Designing a minibinder for a spider Apple domain protein

The target is an Apple domain-containing protein from the orb-weaver family Araneidae, and the sequence used here may be just one domain of it: MLSGILTKTVKSFQIMLVLYFSVVIYSSVAQSESLACSMEMQSFELVTGYVFTAPDDTLELVPGTLHLTECLSYCRHNTSCRAVNFETGLCVLFSSSASDRPEALTSSEFPVFTIYAQKICLQGTHSLADHMII

The starting design is a minibinder of 68 residues: MEIDLEDLPKDGKIWVRALENPNGKITLEFRPPLPDGSEVELPLKQEFPSLEEAREIAKAIIKAIRPQ

Co-folded model of the target and the binder:
Amino acid sequence: MLSGILTKTVKSFQIMLVLYFSVVIYSSVAQSESLACSMEMQSFELVTGYVFTAPDDTLELVPGTLHLTECLSYCRHNTSCRAVNFETGLCVLFSSSASDRPEALTSSEFPVFTIYAQKICLQGTHSLADHMII
Amino acid sequence: MEIDLEDLPKDGKIWVRALENPNGKITLEFRPPLPDGSEVELPLKQEFPSLEEAREIAKAIIKAIRPQ
């Protein structure tokens, strides 16, 4: 009879303890991953024709922003920035996102074309594996 | 399945990829250079019901990235 069968409950308890520490470290790594991903692995998910309305969470208005990539760069370099509204000539940075306030993201009125961009961390299979231990 | 978006600007610096999902809808992603010269992958969350609609949205986003 294999000892592995008799140790199933002990293995489960040891796995629970390892999983508990792994979950705690993993949660901390996920928070650190979010911080660590703020520059290199950081990207943005786009939603066109929508505007995020969160006046209390407004970090900065940057009038004269002509390119989306400039607006994204402003947000990328601001660690508090979670999302932006962009239209030609205006970039608005927010400390929250539609993940926090889904009701605040609504379709823009015609003919105004706006791009909402939400900061995300790019995660591939390799990226996830790299961050599980750290 | 990746598909070709026709009639896009031909400046060669803006990468756009269109994928047809099993449901027949189209998704887009972009890989423009940022001001510091690095590239960032920008998935578009929305799906589009037709190639024509996806193409028009892609043109608008390319113009927002590079209004030339």

The site has two main parts. One is a target strand running through Ser43, Phe44, Glu45, Leu46, Val47 and Thr48, which pairs with the binder's third strand through backbone hydrogen bonds. The other is a target helix carrying Leu68, Thr69, Leu72 and Arg76, which meets a binder loop and the end of the binder's helix. All structures and binding effects here are model predictions, and experiments might show something different.

Each mutant is built on the best design so far, called the template, and is compared with it.

Would P43F with Q46N be a step backward for this binder? No, it is a predicted step forward, and it becomes the template. The binder's Pro43 already makes a backbone hydrogen bond with target Leu46, but proline has no amide hydrogen to donate. Phe43 has one, and adds a backbone bond with target Phe44. It also keeps the contact with target Ile120 while trading Glu45 for Leu122. Binder Asn46 makes the same contacts as the glutamine did, so better strand pairing and hydrophobic cover at position 43 are the likelier explanation.

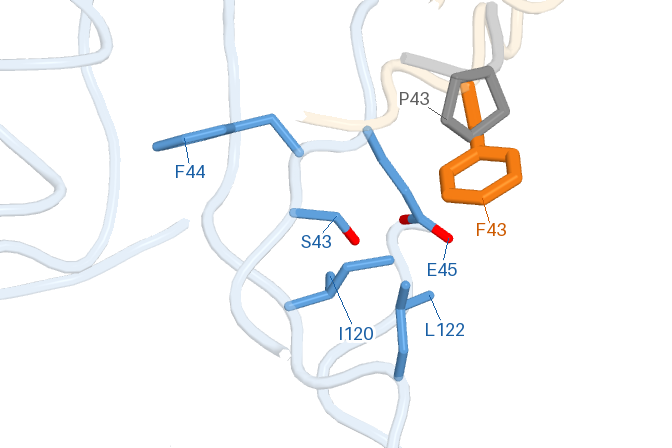
P43F is shown with the old side chain in gray, the new one in orange, and target residues including Phe44, Ile120 and Leu122 in blue. Throughout, dashed lines are the polar contacts of just the one model drawn; only those that persist from model to model count as bonds in the text.

Would the E39Q and E41D mutant bind more weakly than the template, or more strongly? Probably neither: the predictions are roughly equal, and the template stays. Binder residue 39 only grazes target Arg76 in either form. Residue 41 holds target Phe44 through its backbone, which the shorter aspartate can do equally well.

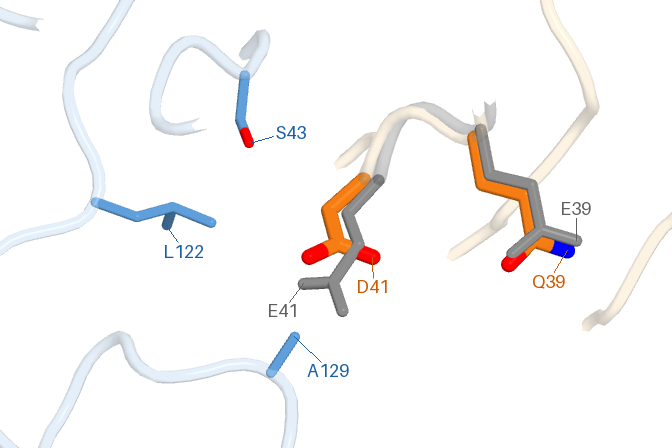
E39Q and E41D are shown with target Ser43, Leu122 and Ala129.

Does binding drop with L42H and A64V? Yes, predicted binding drops steeply, and the mutant cannot be placed reliably on the target. In the template, binder Leu42 sits among target Phe44, Leu46 and Leu72, a hydrophobic pocket between strand and helix. A polar histidine probably suits it poorly. Valine could also crowd the spot where binder Ala64 makes a backbone bond with target Leu68, so either substitution may be responsible.

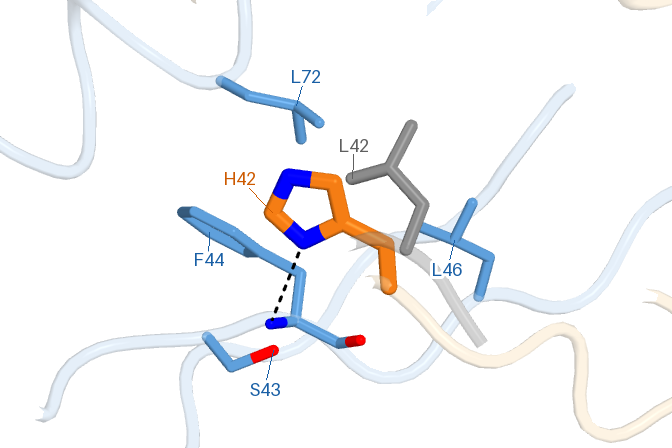
L42H is shown with target Phe44, Leu46 and Leu72.

Do V40D, E41A, L42V and F43V together leave affinity intact? No, computed affinity falls a long way, and no dependable complex emerges. The template's contacts suggest why. Aspartate puts a charge where binder Val40 rests against target Phe44 and Arg76, while the two new valines have less reach toward the hydrophobic pocket and toward target Ile120 and Leu122.

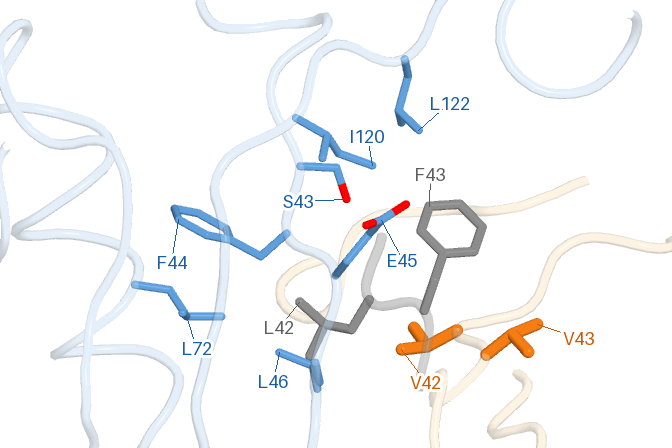
L42V and F43V are shown with target Phe44, Leu46, Leu72, Ile120 and Leu122.

Would L34W with L44W set the binder back? Yes, modelled binding worsens greatly. Both tryptophans touch more of the target than the leucines did: Trp34 adds target Phe44 and Leu72, and Trp44 adds target Val47, Leu68 and Ile115. But binder Pro35 loses its hold on Thr69, Glu70 and Ser73 of the target helix. The extra bulk seems to displace that loop, so new local contacts can come at a cost elsewhere.

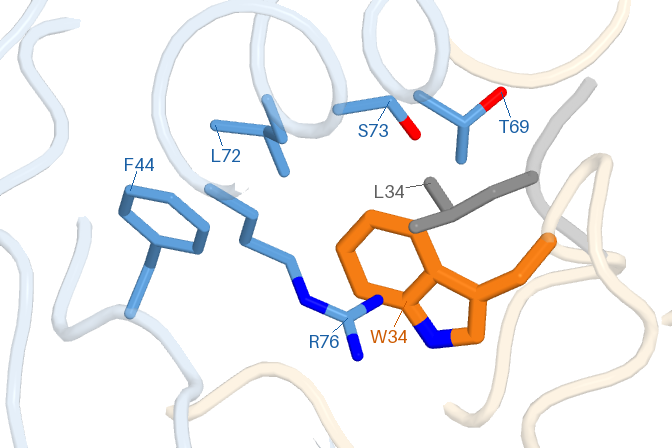
L34W is shown with target Phe44, Thr69, Leu72 and Arg76.

Would E41D with L42A bind more weakly or more strongly? More weakly, the prediction says. Binder Ala42 still reaches target Leu46 but loses Phe44 and Leu72, and the neighboring Phe43 slips off target Ile120. Since E41D was tolerated earlier, the underfilled pocket is the probable cause.

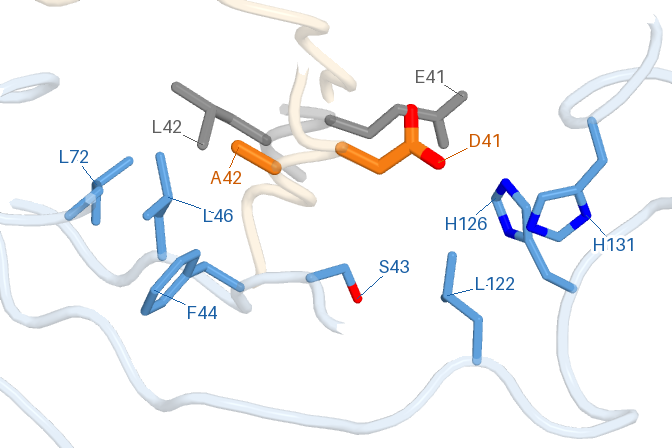
E41D and L42A are shown with target Ser43, Phe44, Leu46 and Leu72.

Take E39V with E41D: does binding drop? No, it is predicted to hold steady, and the template is unchanged. Valine at binder position 39 stays at the fringe of target Arg76, as glutamate did, and Asp41 keeps the backbone bond to target Phe44. Position 39 appears indifferent to whether its side chain is charged, polar or hydrophobic.

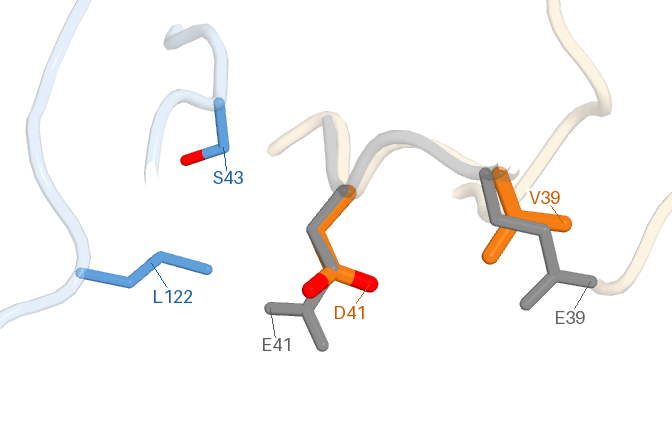
E39V and E41D are shown with target Ser43 and Leu122.

Do E41D and N46Q leave affinity intact? Yes, expected affinity is about the same, so neither is kept. Both amides at binder position 46 lie against target Val47 and Thr48 and form hydrogen bonds with Thr48. Restoring the original glutamine costs nothing evident, which points to P43F as the source of the earlier gain.

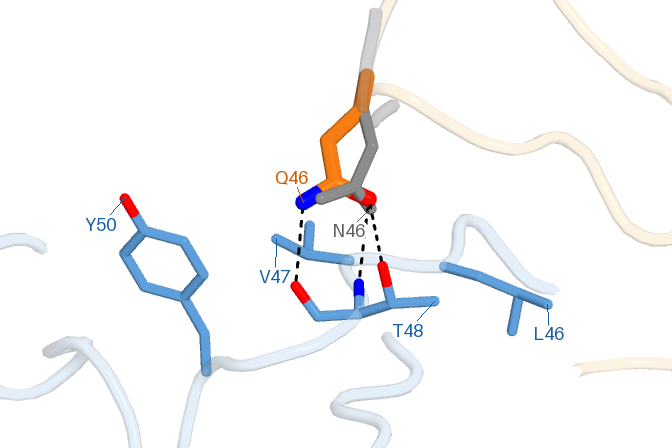
N46Q is shown with target Val47, Thr48 and Tyr50.

Would S38G with L42D be a step backward? Yes, a large one in the prediction, which finds no convincing bound arrangement. Binder Ser38 only skims target Arg76, though glycine might loosen its loop. The stronger suspect is Asp42, since burying a charge among target Phe44, Leu46 and Leu72 would strip away its water with little in return.

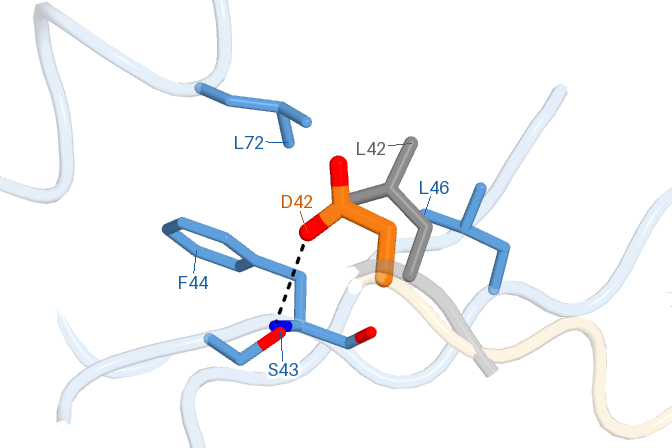
L42D is shown with target Phe44, Leu46 and Leu72.

Would a mutant carrying F43A, L44F, K45R and I61L bind more weakly or more strongly? Much more weakly, by prediction, and its position on the target is uncertain. Alanine removes the ring that covers target Ile120 and Leu122. The other substitutions alter side chains that touch target Leu46, Glu45, Met132 and Thr48, so the loss cannot be assigned to any one of them.

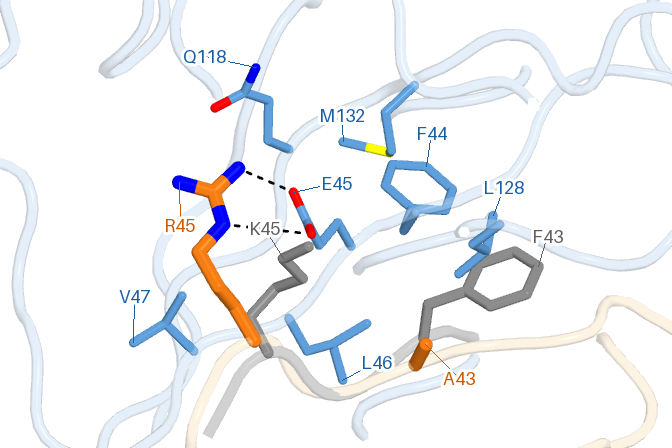
F43A and K45R are shown with target Phe44, Glu45, Leu46 and Met132.

Consider D36Y with E41N: does binding drop? Yes, computed binding drops. Binder Asp36 brushes target His77, whereas the tyrosine finds no lasting partner. Asn41 keeps the backbone bond to target Phe44 and adds one to Ser43. These small contact changes do not explain the loss.

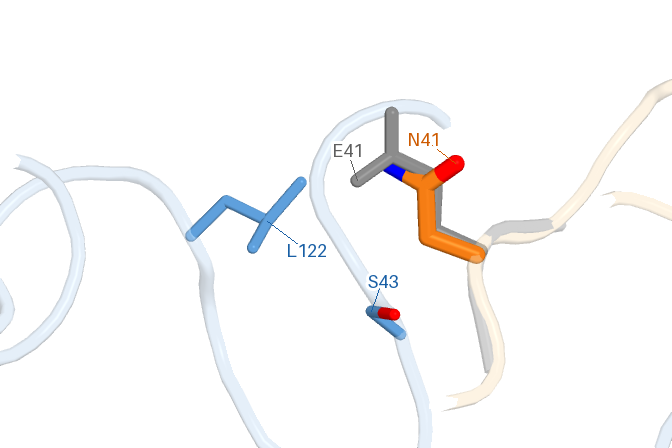
E41N is shown with target Ser43 and Leu122.

Does affinity survive P35K and F43N intact? No, predicted affinity falls. Binder Lys35 gives up the proline's contacts with target Thr69, Glu70 and Ser73. Asn43 preserves the strand pairing but no longer covers target Ile120 and Leu122. Backbone bonds apparently need the support of nonpolar contacts at one or both of these positions.

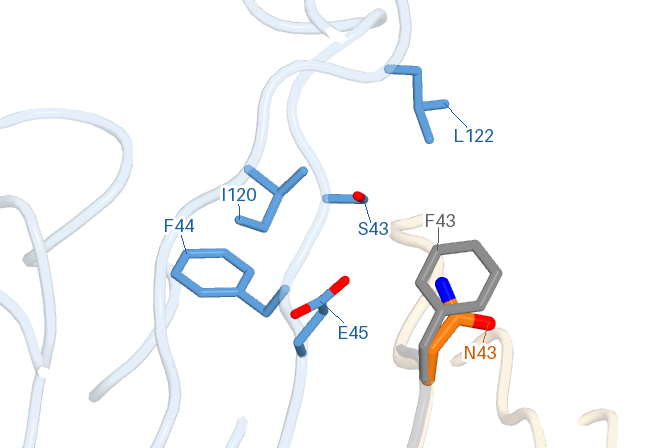
F43N is shown with target Phe44, Ile120 and Leu122.

Would E41D with I65R move the design backward? Yes, modelled binding is far worse. Binder Ile65 nestles against target Leu68 and Thr69, while arginine makes only glancing contact there. Binder Val40 also loses target Arg76. With E41D tolerated in other mutants, the likely problem is a long, charged side chain where a compact hydrophobic one fits.

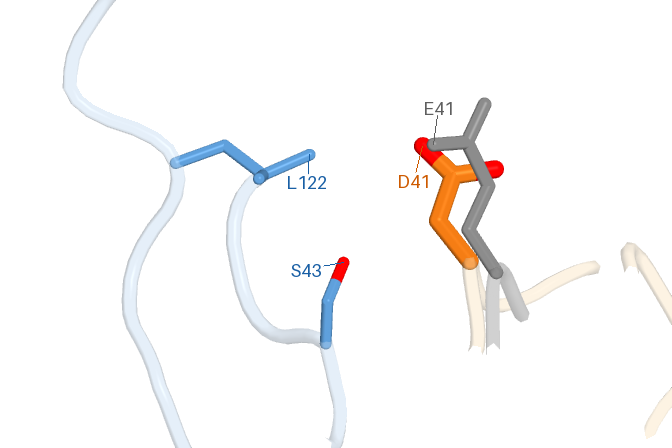
E41D is shown with target Ser43 and Leu122.

Would R17L, L44V, N46Q and A60K together bind more weakly or more strongly? More strongly, the prediction says, and all four pass into the template. Binder residue 17 has no stable target contact before or after, Val44 still touches target Leu46, Gln46 still bonds to target Thr48, and Lys60 meets target Phe113 as alanine did. Valine's preference for strands might help, but the contacts do not explain the gain or single out a substitution.

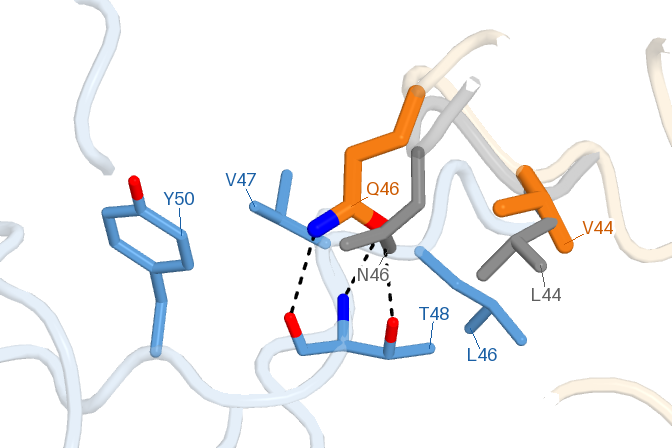
L44V and N46Q are shown with target Leu46, Val47, Thr48 and Tyr50.

Does binding drop with P32Y and K45Y? Yes, predicted binding drops sharply. Binder Tyr45 keeps its backbone bond to target Leu46 but leaves Glu45 and Val47 for Leu128, giving up a possible charge attraction to the glutamate. Tyr32 still touches target Thr69, yet binder Leu34 and Pro35 both lose that residue, and Pro35 loses target Glu70 too. The rigid Pro32 may help hold this loop in shape.

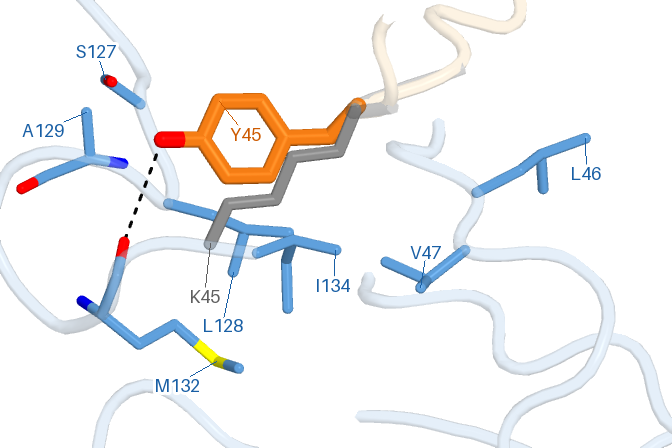
K45Y is shown with target Leu46, Val47 and Leu128.

Do W15R and E41L leave affinity intact? Yes, computed affinity is essentially unchanged, and the template stays. Binder residue 15 makes no consistent target contact in either form. In this template, binder Glu41 touches target Leu122 and Leu128, and leucine retains Leu122 along with the backbone bond to target Phe44.

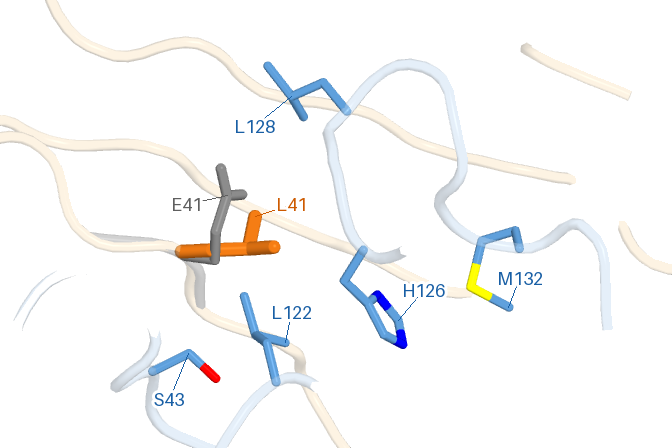
E41L is shown with target Ser43, Leu122 and Leu128.

Would R66L with P67G be a step backward? No, the prediction is more like standing still, and the mutant is not kept. Binder Leu66 gains a backbone hydrogen bond to target His67, while Gly67 loses most of the proline's contact with that histidine. The two effects may offset each other.

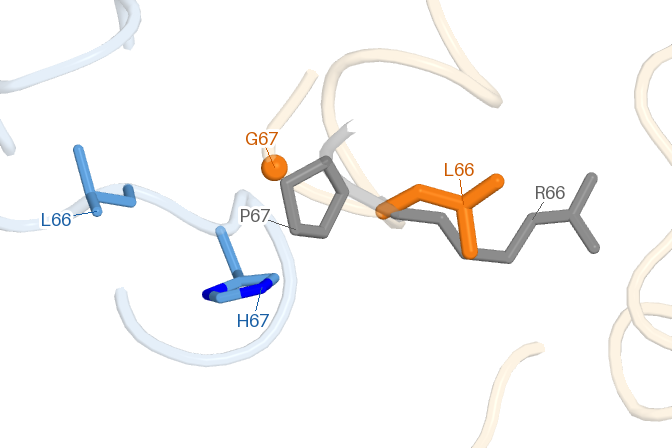
R66L and P67G are shown with target Leu66 and His67.

Would P35H with Q46L bind more weakly or more strongly? Far more weakly, by prediction, with no trustworthy placement on the target. A leucine side chain cannot reproduce the hydrogen bonds from binder Gln46 to target Thr48, and histidine replaces the proline seated on the target helix. Either change could account for the result.

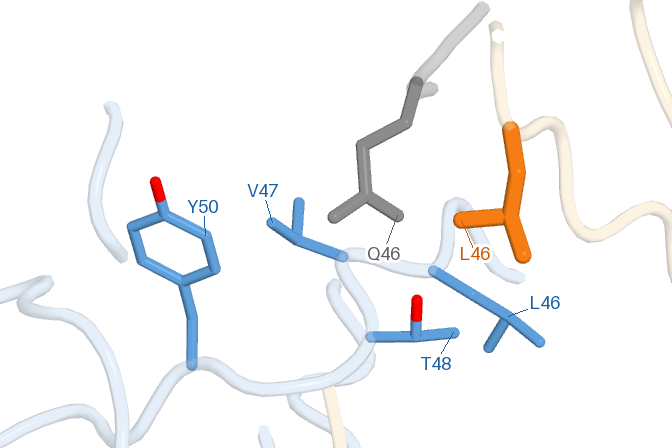
Q46L is shown with target Val47, Thr48 and Tyr50, with the mutant laid onto the template's pose.

Take E41L with P67G: does binding drop? No, predicted binding climbs, and both substitutions are kept. Binder Leu41 retains the backbone bond to target Phe44 and offers a hydrophobic partner to target Leu122. Gly67 replaces the proline's contact with target His67 by a backbone hydrogen bond, perhaps thanks to its flexibility, and binder Ile65 gains contact with target Leu68. Each substitution appeared earlier in a mutant that made no headway, so neither can take the credit alone.

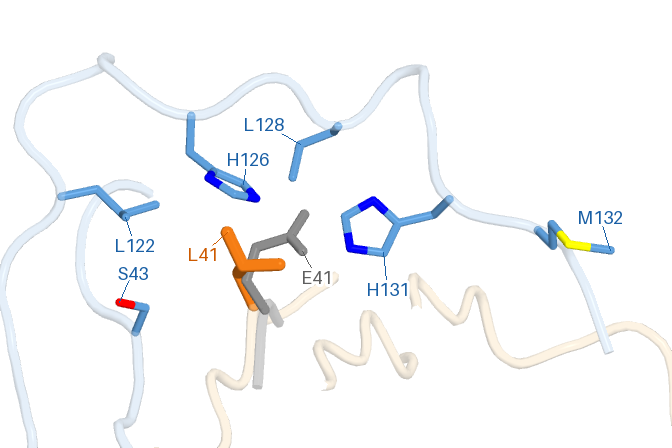
E41L is shown with target Leu122, His126, Leu128 and His131.

This last mutant is the best design overall, and it is predicted to bind far better than the start. It carries R17L, E41L, P43F, L44V, A60K and P67G: MEIDLEDLPKDGKIWVLALENPNGKITLEFRPPLPDGSEVLLFVKQEFPSLEEAREIAKKIIKAIRGQ

Its interface is modelled with confidence. Besides the original site, the binder's first strand and the loop before it lie along the target's end, from His131 to Ile134, with backbone bonds to Met132 and Ile134. Binder Trp15 and Leu17 both touch the target here, although no single substitution can be tied to this added surface.

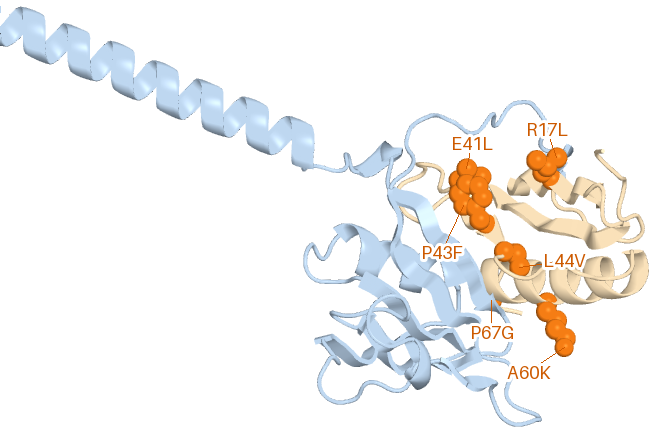
The final complex is shown with the target in pale blue, the binder in pale orange, and side chains that differ from the start as orange spheres.

The predictions favor a binder that pairs its backbone with target Phe44 and Leu46 and supports that pairing with hydrophobic side chains. Binder position 42 does best as leucine, filling the pocket formed by target Phe44, Leu46 and Leu72, and every mutant with a smaller, polar or charged residue there fares worse. Position 43 does best as phenylalanine, which offers both a backbone donor and a ring over target Ile120 and Leu122. Position 46 suits either asparagine or glutamine for bonding to target Thr48, and the best design has a modest valine at 44 and a lysine at 45 beside target Glu45.

Against the target helix, the predictions favor keeping the binder's Pro32, Leu34 and Pro35 loop and a hydrophobic Ile65. Binder positions 39 and 41 allow more variety, and Leu41 does well together with Gly67. The changes to avoid, judging from mutants that each carry several, are polar groups on the hydrophobic patches, loss of the amide at position 46, and bulky aromatics that gain local contacts while the loop loses its seat on the target helix.